# Editing a minibinder against a Haemonchus placei SCP domain

The target was an SCP domain-containing protein from Haemonchus placei.

Target sequence: MYTNDLVWSDEWAKKALDWAKSPEYSENVDPDLVVAGRRLIDNASDKPVWKKILDVLEDQFDEAEAELESLPPGTVYGCSGYMGTRNTKDDYVTAVCLYEKQ

Starting binder: MSLKEEILRYMKEYGKDEDDILVLLAALMLNARIIRRAHKSDEEKEKMKNIIKEVFKEFGLDDYLTEEELDEFFEED

In silico complex, binder last:
């Protein structure tokens, strides 16, 4: 019986956090797929912050849709991210998911 | 250990405030929606919906997401 479930990995989630903190970390990690980005939040919008986070992250996942759809079942992965404030009054979201085929 | 328990453990260790937890949840929801489309895994959709609801409740974030909104999110492509 075939299932297409991905498998959460604490190890890859920790790697995703390290990647999000330091883009140069990518030199020490070899995932099969990276979905990563940093996006500014539209602070002028009256939307709840939760909706703003979803809206800005949607693009980076949509850009990777074909690669995500092709991942074989049993692929392990982990995600991490955080919200930060720039010195200039802009908020941003950083999110990273890393995937390893088995 | 279940997927829910692994995610909750990770969030307790590394998700230090509300916005960080929301970012991780958004990434997980977007990832799960694409998997649902590609693989038609209704079981995984329901698992992820339950994880999301429980995490919101665990961290006192229930006000951010109604069950109707969650259902609609996973029915869109």
């Amino acid at each position: 019986m075939y299932t297409n479930d991905l498998v959460w990995s604490d190890e890859w989630a920790k790697k995703a956090l390290d990647w999000a903190k330091s883009p140069e970390y990518s030199e020490n990690v070899d995932p099969d797929l990276v979905v990563a980005g940093r996006r500014l939040i539209d602070n002028a919008s009256d939307k709840p912050v939760w909706k703003k986070i979803l809206d800005v992250l949607e693009d980076q996942f949509d850009e990777a849709e074909a690669e995500l759809e092709s991942l074989p079942p049993g692929t392990v992965y982990g995600c991490s991210g955080y919200m930060g404030t720039r010195n200039t009054k802009d908020d941003y979201v950083t999110a990273v998911c890393l995937y390893e085929k088995q | 250990m279940s997927l829910k328990e692994e995610i909750l453990r990770y969030m307790k260790e590394y998700g230090k405030d509300e916005d960080d937890i929301l970012v991780l949840l958004a990434a997980l929801m977007l990832n799960a929606r694409i998997i649902r489309r590609a693989h038609k895994s209704d079981e995984e959709k329901e698992k992820m919906k339950n994880i999301i609801k429980e995490v919101f409740k665990e961290f006192g974030l229930d006000d951010y997401l109604t069950e109707e909104e969650l259902d609609e999110f996973f029915e869109e492509d």

All structures and outcomes here were predicted by computation, and none was measured experimentally.

## L3E and E44Y

In the starting binder, the first baseline, Leu3 rested on target Trp8, and Glu44 sat near target Asp5. The candidate carrying L3E and E44Y was a better predicted binder and became the baseline. Glu3 still touched target Trp8 and now hydrogen-bonded to its backbone, while Tyr44 lay against target Asp5. The added bond, relief of repulsion between two acids, or both may have helped.

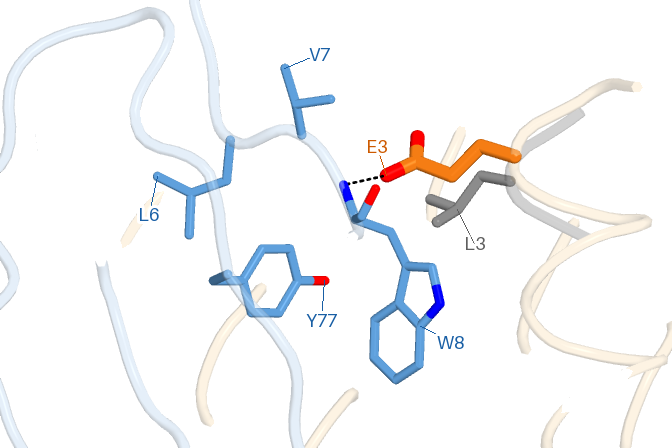
L3E near target Val7, Trp8 and Tyr77, with the old side chain gray, the new one orange and target residues blue. Each close-up shows one of several predicted models, with close polar atoms joined by dashes; a bond that most other predictions lack is treated as absent in the text.

## E3I, I7V, R33F and I34L

Binder Glu3 and Ile7 touched target Trp8, Arg33 formed a salt bridge with target Glu58, and Ile34 met target Phe61, Glu65 and Leu68. With these four edits, predicted binding was greatly reduced. No reliable pose emerged, leaving the cause uncertain, although Ile3 and Phe33 could not have reproduced the old polar interactions.

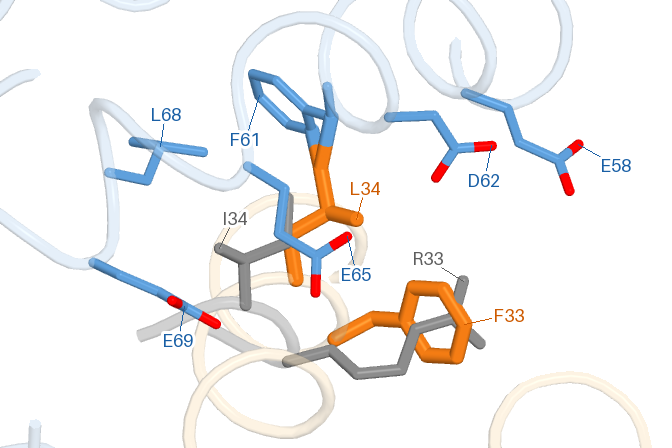
I34L and R33F beside target Glu58, Phe61, Glu65 and Leu68.

## L30F and Y64W

Binder Leu30 lay against target Leu54, Leu57, Glu58 and Phe61, and binder Tyr64 touched target Trp50. L30F with Y64W left predicted binding essentially unchanged, and the baseline stayed. Phe30 kept the same partners and Trp64 also reached target Pro48 and Val49, but other contacts with target Leu54 disappeared. Gains and losses may have cancelled.

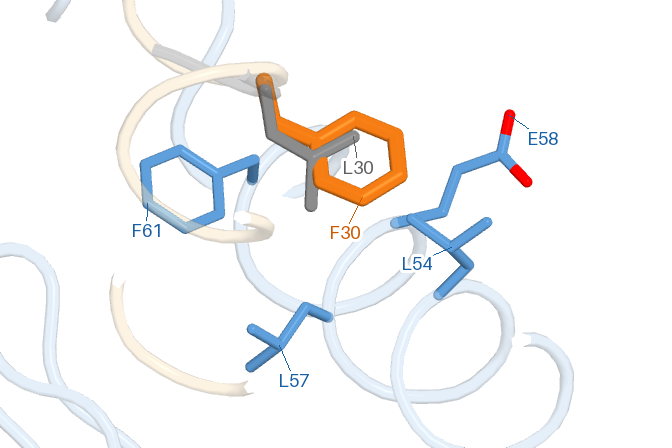
L30F among target Leu54, Leu57, Glu58 and Phe61.

## H39F and Y44Q

Binder His39 hydrogen-bonded to target Asp5 and the backbone of target Leu71, while binder Tyr44 rested on that same aspartate. This pair of edits gave a poorer predicted binder. Gln44 found a hydrogen bond to target Asp5, but Phe39 only touched target Asn4. A phenyl ring lacks histidine's hydrogen-bonding nitrogens, which may explain the decline.

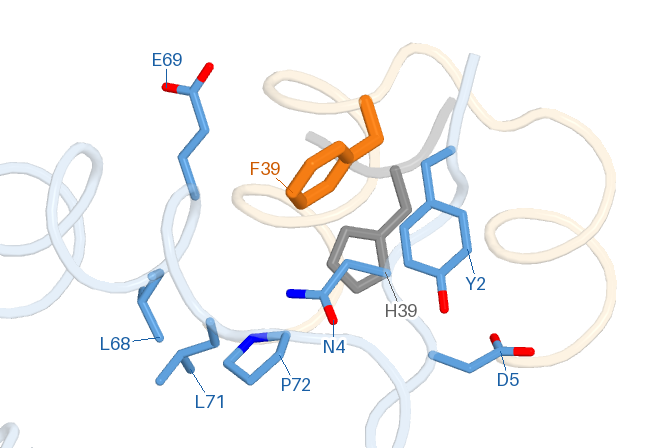
H39F near target Asn4, Asp5 and Leu71.

## I34V and I35L

On the binder's second helix, Ile34 contacted target Phe61, Glu65 and Leu68, and Ile35 contacted target Leu6. After I34V and I35L, the candidate was predicted to bind more weakly. Both positions kept their partners, and Leu35 added target Leu68, yet binder His39 lost its bonds to target Asp5 and Leu71. Small changes in shape may have disturbed the end of the helix.

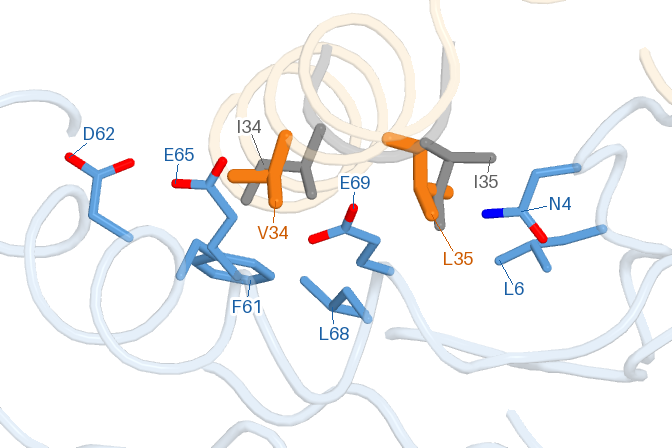
I34V and I35L with target Leu6, Phe61, Glu65 and Leu68.

## E6F and A26Y

Binder Glu6 sat near the similarly charged target Asp10, and binder Ala26 fitted against target Trp50 and Leu54. Predicted binding fell with E6F and A26Y. Phe6 met target Trp8 and Asp10, and Tyr26 added target Ile53, but binder Leu22, Leu25 and Met29 all lost target Trp50. The bulky tyrosine probably crowded its neighbours off that ring.

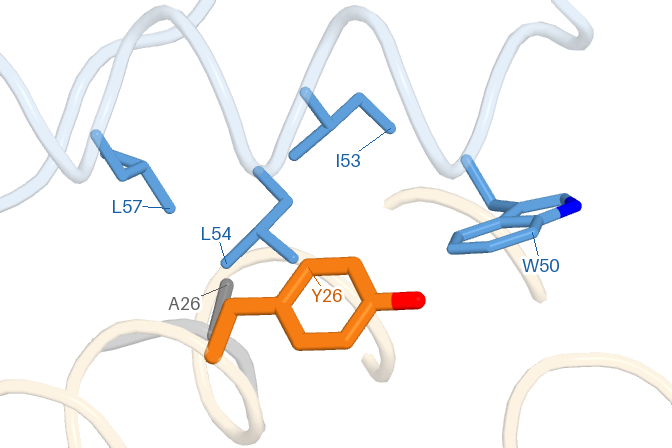
A26Y against target Trp50, Ile53 and Leu54.

## L22R and F73L

Binder Leu22 covered target Trp50 and Ile53, while binder Phe73 touched target Leu54. The candidate with L22R and F73L was a poorer predicted binder. Leu73 kept its contact, whereas Arg22 traded target Ile53 for Val49, and binder Ala26 left target Trp50. Arginine may have fitted this nonpolar patch less well than leucine.

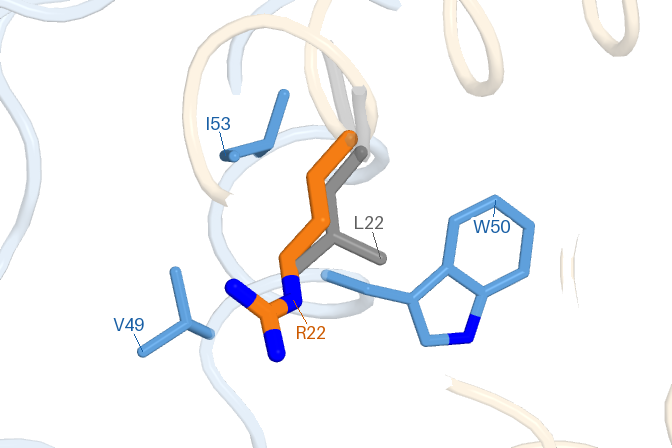
L22R beside target Val49, Trp50 and Ile53.

## V23E and L28W

Binder Val23 nestled among target Ile53, Gly81, Tyr82 and Val93, and binder Leu28 touched target Trp8 and Tyr77. Together these edits greatly reduced predicted binding. Glu23 gained a salt bridge with target Arg86 and Trp28 a hydrogen bond to target Tyr77, but the pose shifted. Binder Glu3 and Tyr10 lost their bonds to the target backbone, suggesting that the larger side chains fitted only by displacing the binder.

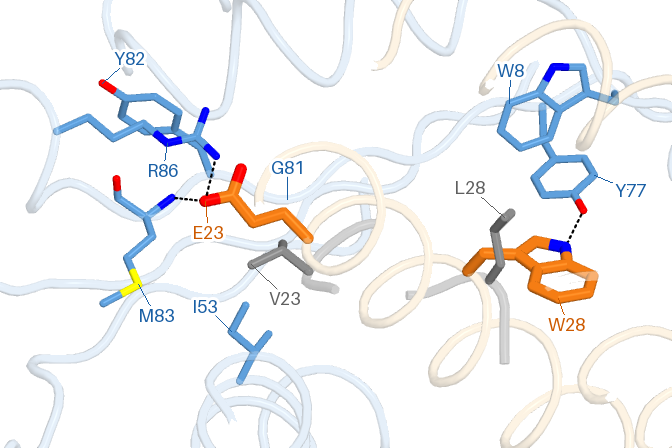
V23E and L28W with target Trp8, Ile53, Tyr77, Tyr82 and Arg86.

## A38V, E43D, Y64L and L65M

Binder Ala38 touched target Glu69, and Glu43 had no consistent partner. Binder Tyr64 lay on target Trp50, which Leu65 only grazed. With all four edits, predicted binding improved, and this candidate became the baseline. Val38 reached target Glu65 as well as Glu69, while the other edited positions behaved much as before. Binder His39 gave up target Asp5 and now bonded to the backbone of target Asn4, Leu68, Glu69 and Leu71. Valine may have seated the helix end more snugly, though its effect was not isolated.

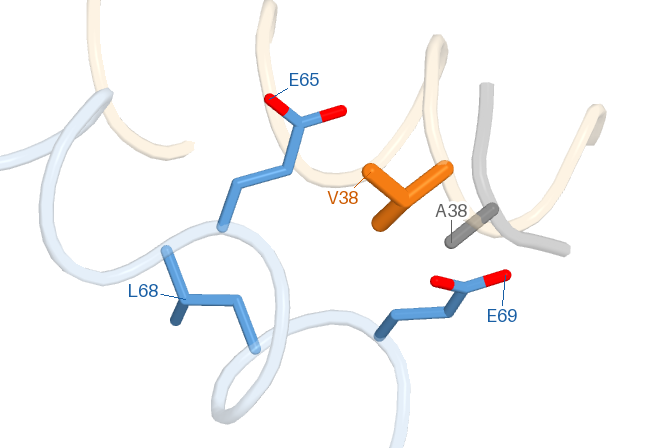
A38V near target Glu65, Leu68 and Glu69.

## E6A and H39L

Binder Glu6 still faced target Asp10, and binder His39 held its backbone hydrogen bonds. E6A with H39L was predicted to bind more weakly. Ala6 hardly reached the target, and Leu39 touched only target Thr3. Losing the histidine's bonds probably outweighed any relief of charge repulsion.

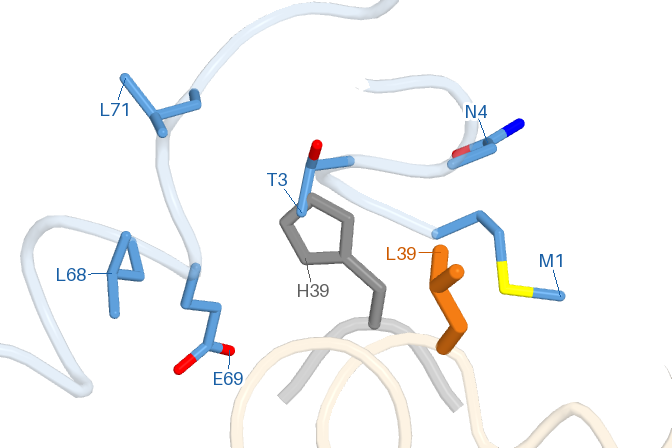
H39L near target Thr3, Asn4, Leu68, Glu69 and Leu71.

## I7F, R9N, Y10T and V23F

Binder Ile7 touched target Trp8, and Arg9 paired with target Asp10. Binder Tyr10 hydrogen-bonded to target Ser80 and the Ala13 backbone, while Val23 sat by target Ile53, Gly81 and Tyr82. The resulting candidate was a much poorer predicted binder. Phe7 retained target Trp8, but Asn9 lost the salt bridge and Thr10 bonded only to target Asp10. Phe23 reached toward target Leu57 and Ala95. Stripping the first helix of its anchors was plausibly costly, and phenylalanine's bulk may have contributed.

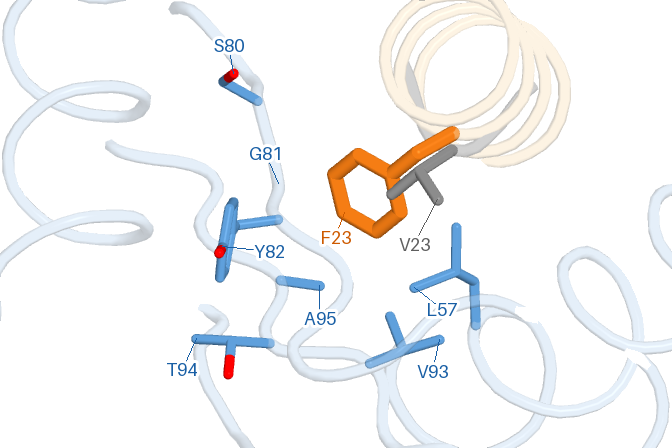
V23F among target Leu57, Gly81, Val93 and Ala95.

## A27R and L30Q

Binder Ala27 just brushed target Phe61, Cys79 and Ala95, and binder Leu30 occupied the patch around target Leu54 and Leu57. Predicted binding dropped sharply with these edits, and the complex could not be modelled confidently. Placing a long charged side chain and an amide against a largely nonpolar surface was a plausible cause.

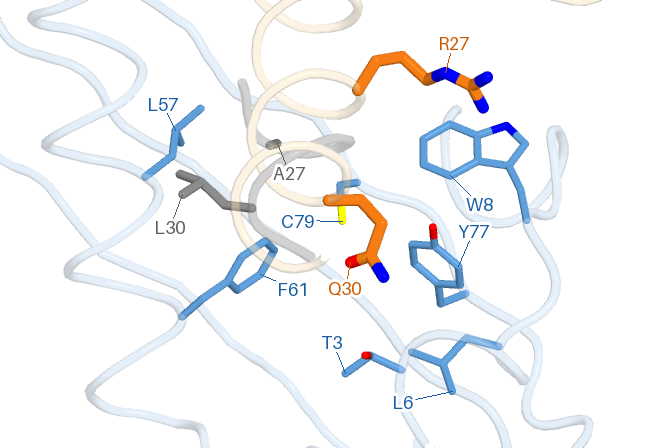
L30Q and A27R with target Leu57, Phe61 and Cys79.

## E6W, L22I, L24T and V38K

Binder Glu6 neighboured target Asp10, Leu22 touched target Trp50 and Ile53, Leu24 met target Ser80, and Val38 met target Glu65 and Glu69. These edits reduced predicted binding. Trp6 gained target Trp8, and Thr24 bonded to the target Gly81 backbone. However, Ile22 lost target Ile53, and Lys38 touched only target Glu69, without forming a salt bridge. The lost packing may have mattered more than the gains.

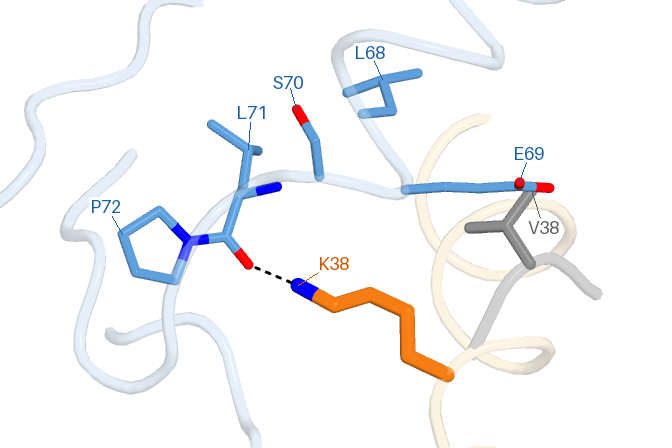
V38K near target Leu68 and Glu69, with the old binder laid onto the new pose.

## D20P, L22F, N31Q and V38M

Binder Asp20 hydrogen-bonded to the target Met83 backbone, and Asn31 to target Tyr99. Binder Leu22 contacted target Trp50 and Ile53, and Val38 target Glu65 and Glu69. This candidate was predicted to bind far more weakly. Gln31 preserved its bond, but Pro20 did not, Phe22 lost target Ile53, and Met38 had no stable partner. Losses at both ends of the helix probably added up.

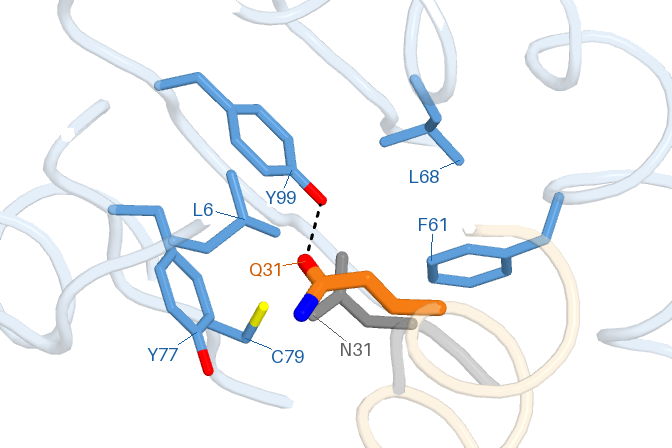
N31Q among target Leu6, Phe61, Tyr77 and Tyr99.

## L24Q, L30Y, Y44D and F73L

Binder Leu24 touched target Ser80, Leu30 the patch around target Leu57, and Tyr44 target Asp5 and Leu6. Binder Phe73 skimmed target Leu54. The four edits produced a far poorer predicted binder, with no trustworthy pose. Asp44 may have restored repulsion with target Asp5. Since phenylalanine had been tolerated at position 30, any penalty there might have come from tyrosine's hydroxyl.

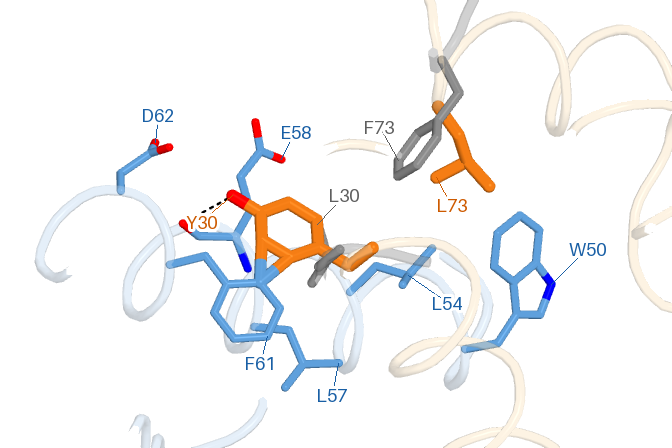
L30Y and F73L with target Trp50, Leu54, Leu57 and Phe61.

## N31Y and M65F

Binder Asn31 lay against target Phe61 and Tyr77 while bonding to Tyr99, and binder Met65 made only glancing contact with target Trp50. Predicted binding was much reduced by this pair. Tyr31 reached target Leu6 and Leu68 but lost the hydrogen bond. Phe65 settled on target Trp50 as binder Leu22 left it. Either ring may have been too large for the existing fit.

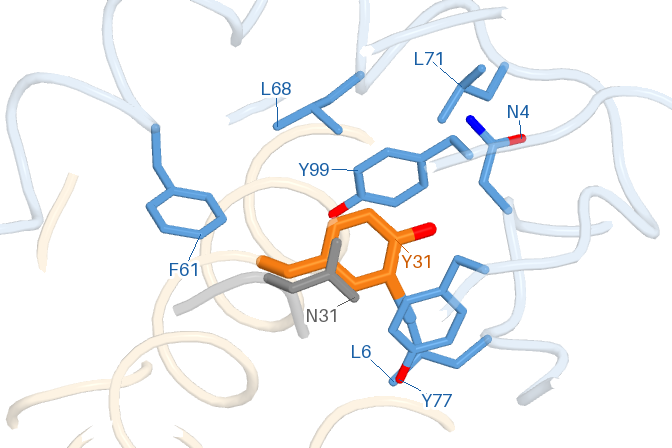
N31Y among target Leu6, Leu68, Tyr77 and Tyr99.

## E3F, D20F, V38Y and H39F

Binder Glu3, Asp20 and His39 all hydrogen-bonded to the target backbone, and binder Val38 touched target Glu65 and Glu69. With aromatic residues at all four positions, the candidate was predicted to bind much more weakly. Phe3 touched target Trp8 and Phe20 met target Leu17 and Ser80, while Tyr38 and Phe39 found no lasting partners. The new packing apparently could not replace the backbone bonds.

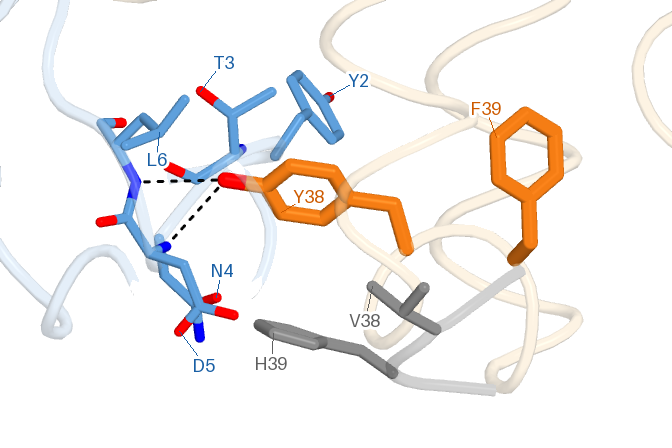
H39F and V38Y with target Thr3, Asn4 and Asp5, the old binder laid onto the new pose.

## I7V and Y14F

Binder Ile7 rested on target Trp8, and binder Tyr14 on target Lys14 and Leu17. Predicted binding was about the same after both edits, so the baseline stayed. Val7 kept target Trp8 and Phe14 kept target Leu17, suggesting that modest trimming was tolerated here. I7V was therefore an unlikely main cause of the earlier large drop that included it.

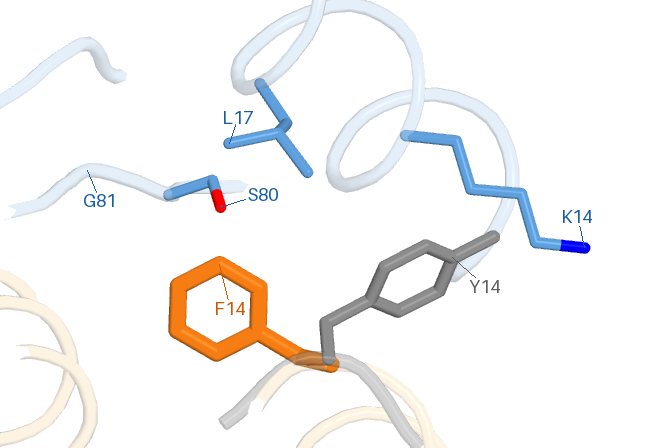
Y14F beside target Lys14 and Leu17.

## What the target wants from a binder

The best design combined L3E, A38V, E43D, E44Y, Y64L and L65M, and was a far better predicted binder than the start, with a confidently modelled interface.

Final binder: MSEKEEILRYMKEYGKDEDDILVLLAALMLNARIIRRVHKSDDYKEKMKNIIKEVFKEFGLDDLMTEEELDEFFEED

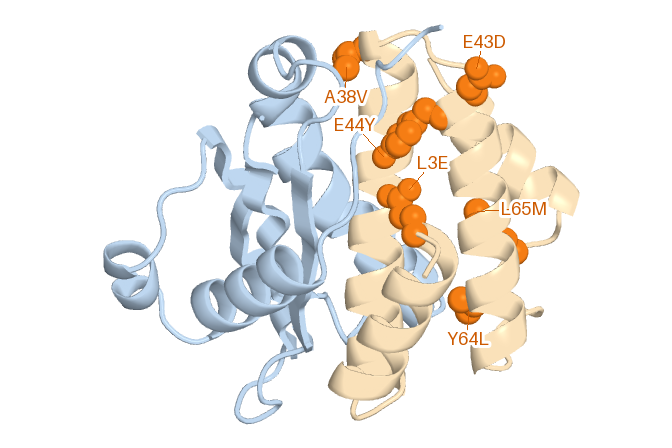
The final complex, with the target pale blue, the binder pale orange and side chains that differ from the start as orange spheres.

Because edits came in groups, preferences at single positions remain inferences. The predictions favor a closely fitting nonpolar core on the binder's second helix: Leu22 and a small Ala26 at target Trp50, a compact Val23 by target Gly81, a small residue at 27, and leucine or phenylalanine at 30 against target Leu54, Leu57 and Phe61. Binder Ile34, Ile35 and Val38 continue this packing toward the helix end.

Around that core, the predictions favor polar anchors. Binder Glu3, Tyr10, Asp20 and His39 bond to the target backbone, and Asn31 to target Tyr99. Binder Arg9, Arg33 and Arg37 pair with the target's acids, while a neutral Tyr44 suits target Asp5.

The changes to avoid, on these predictions, are charge or polarity in the core, bulky rings at binder positions 23, 26 and 31, long side chains at 38, and trading backbone hydrogen bonds for nonpolar contact.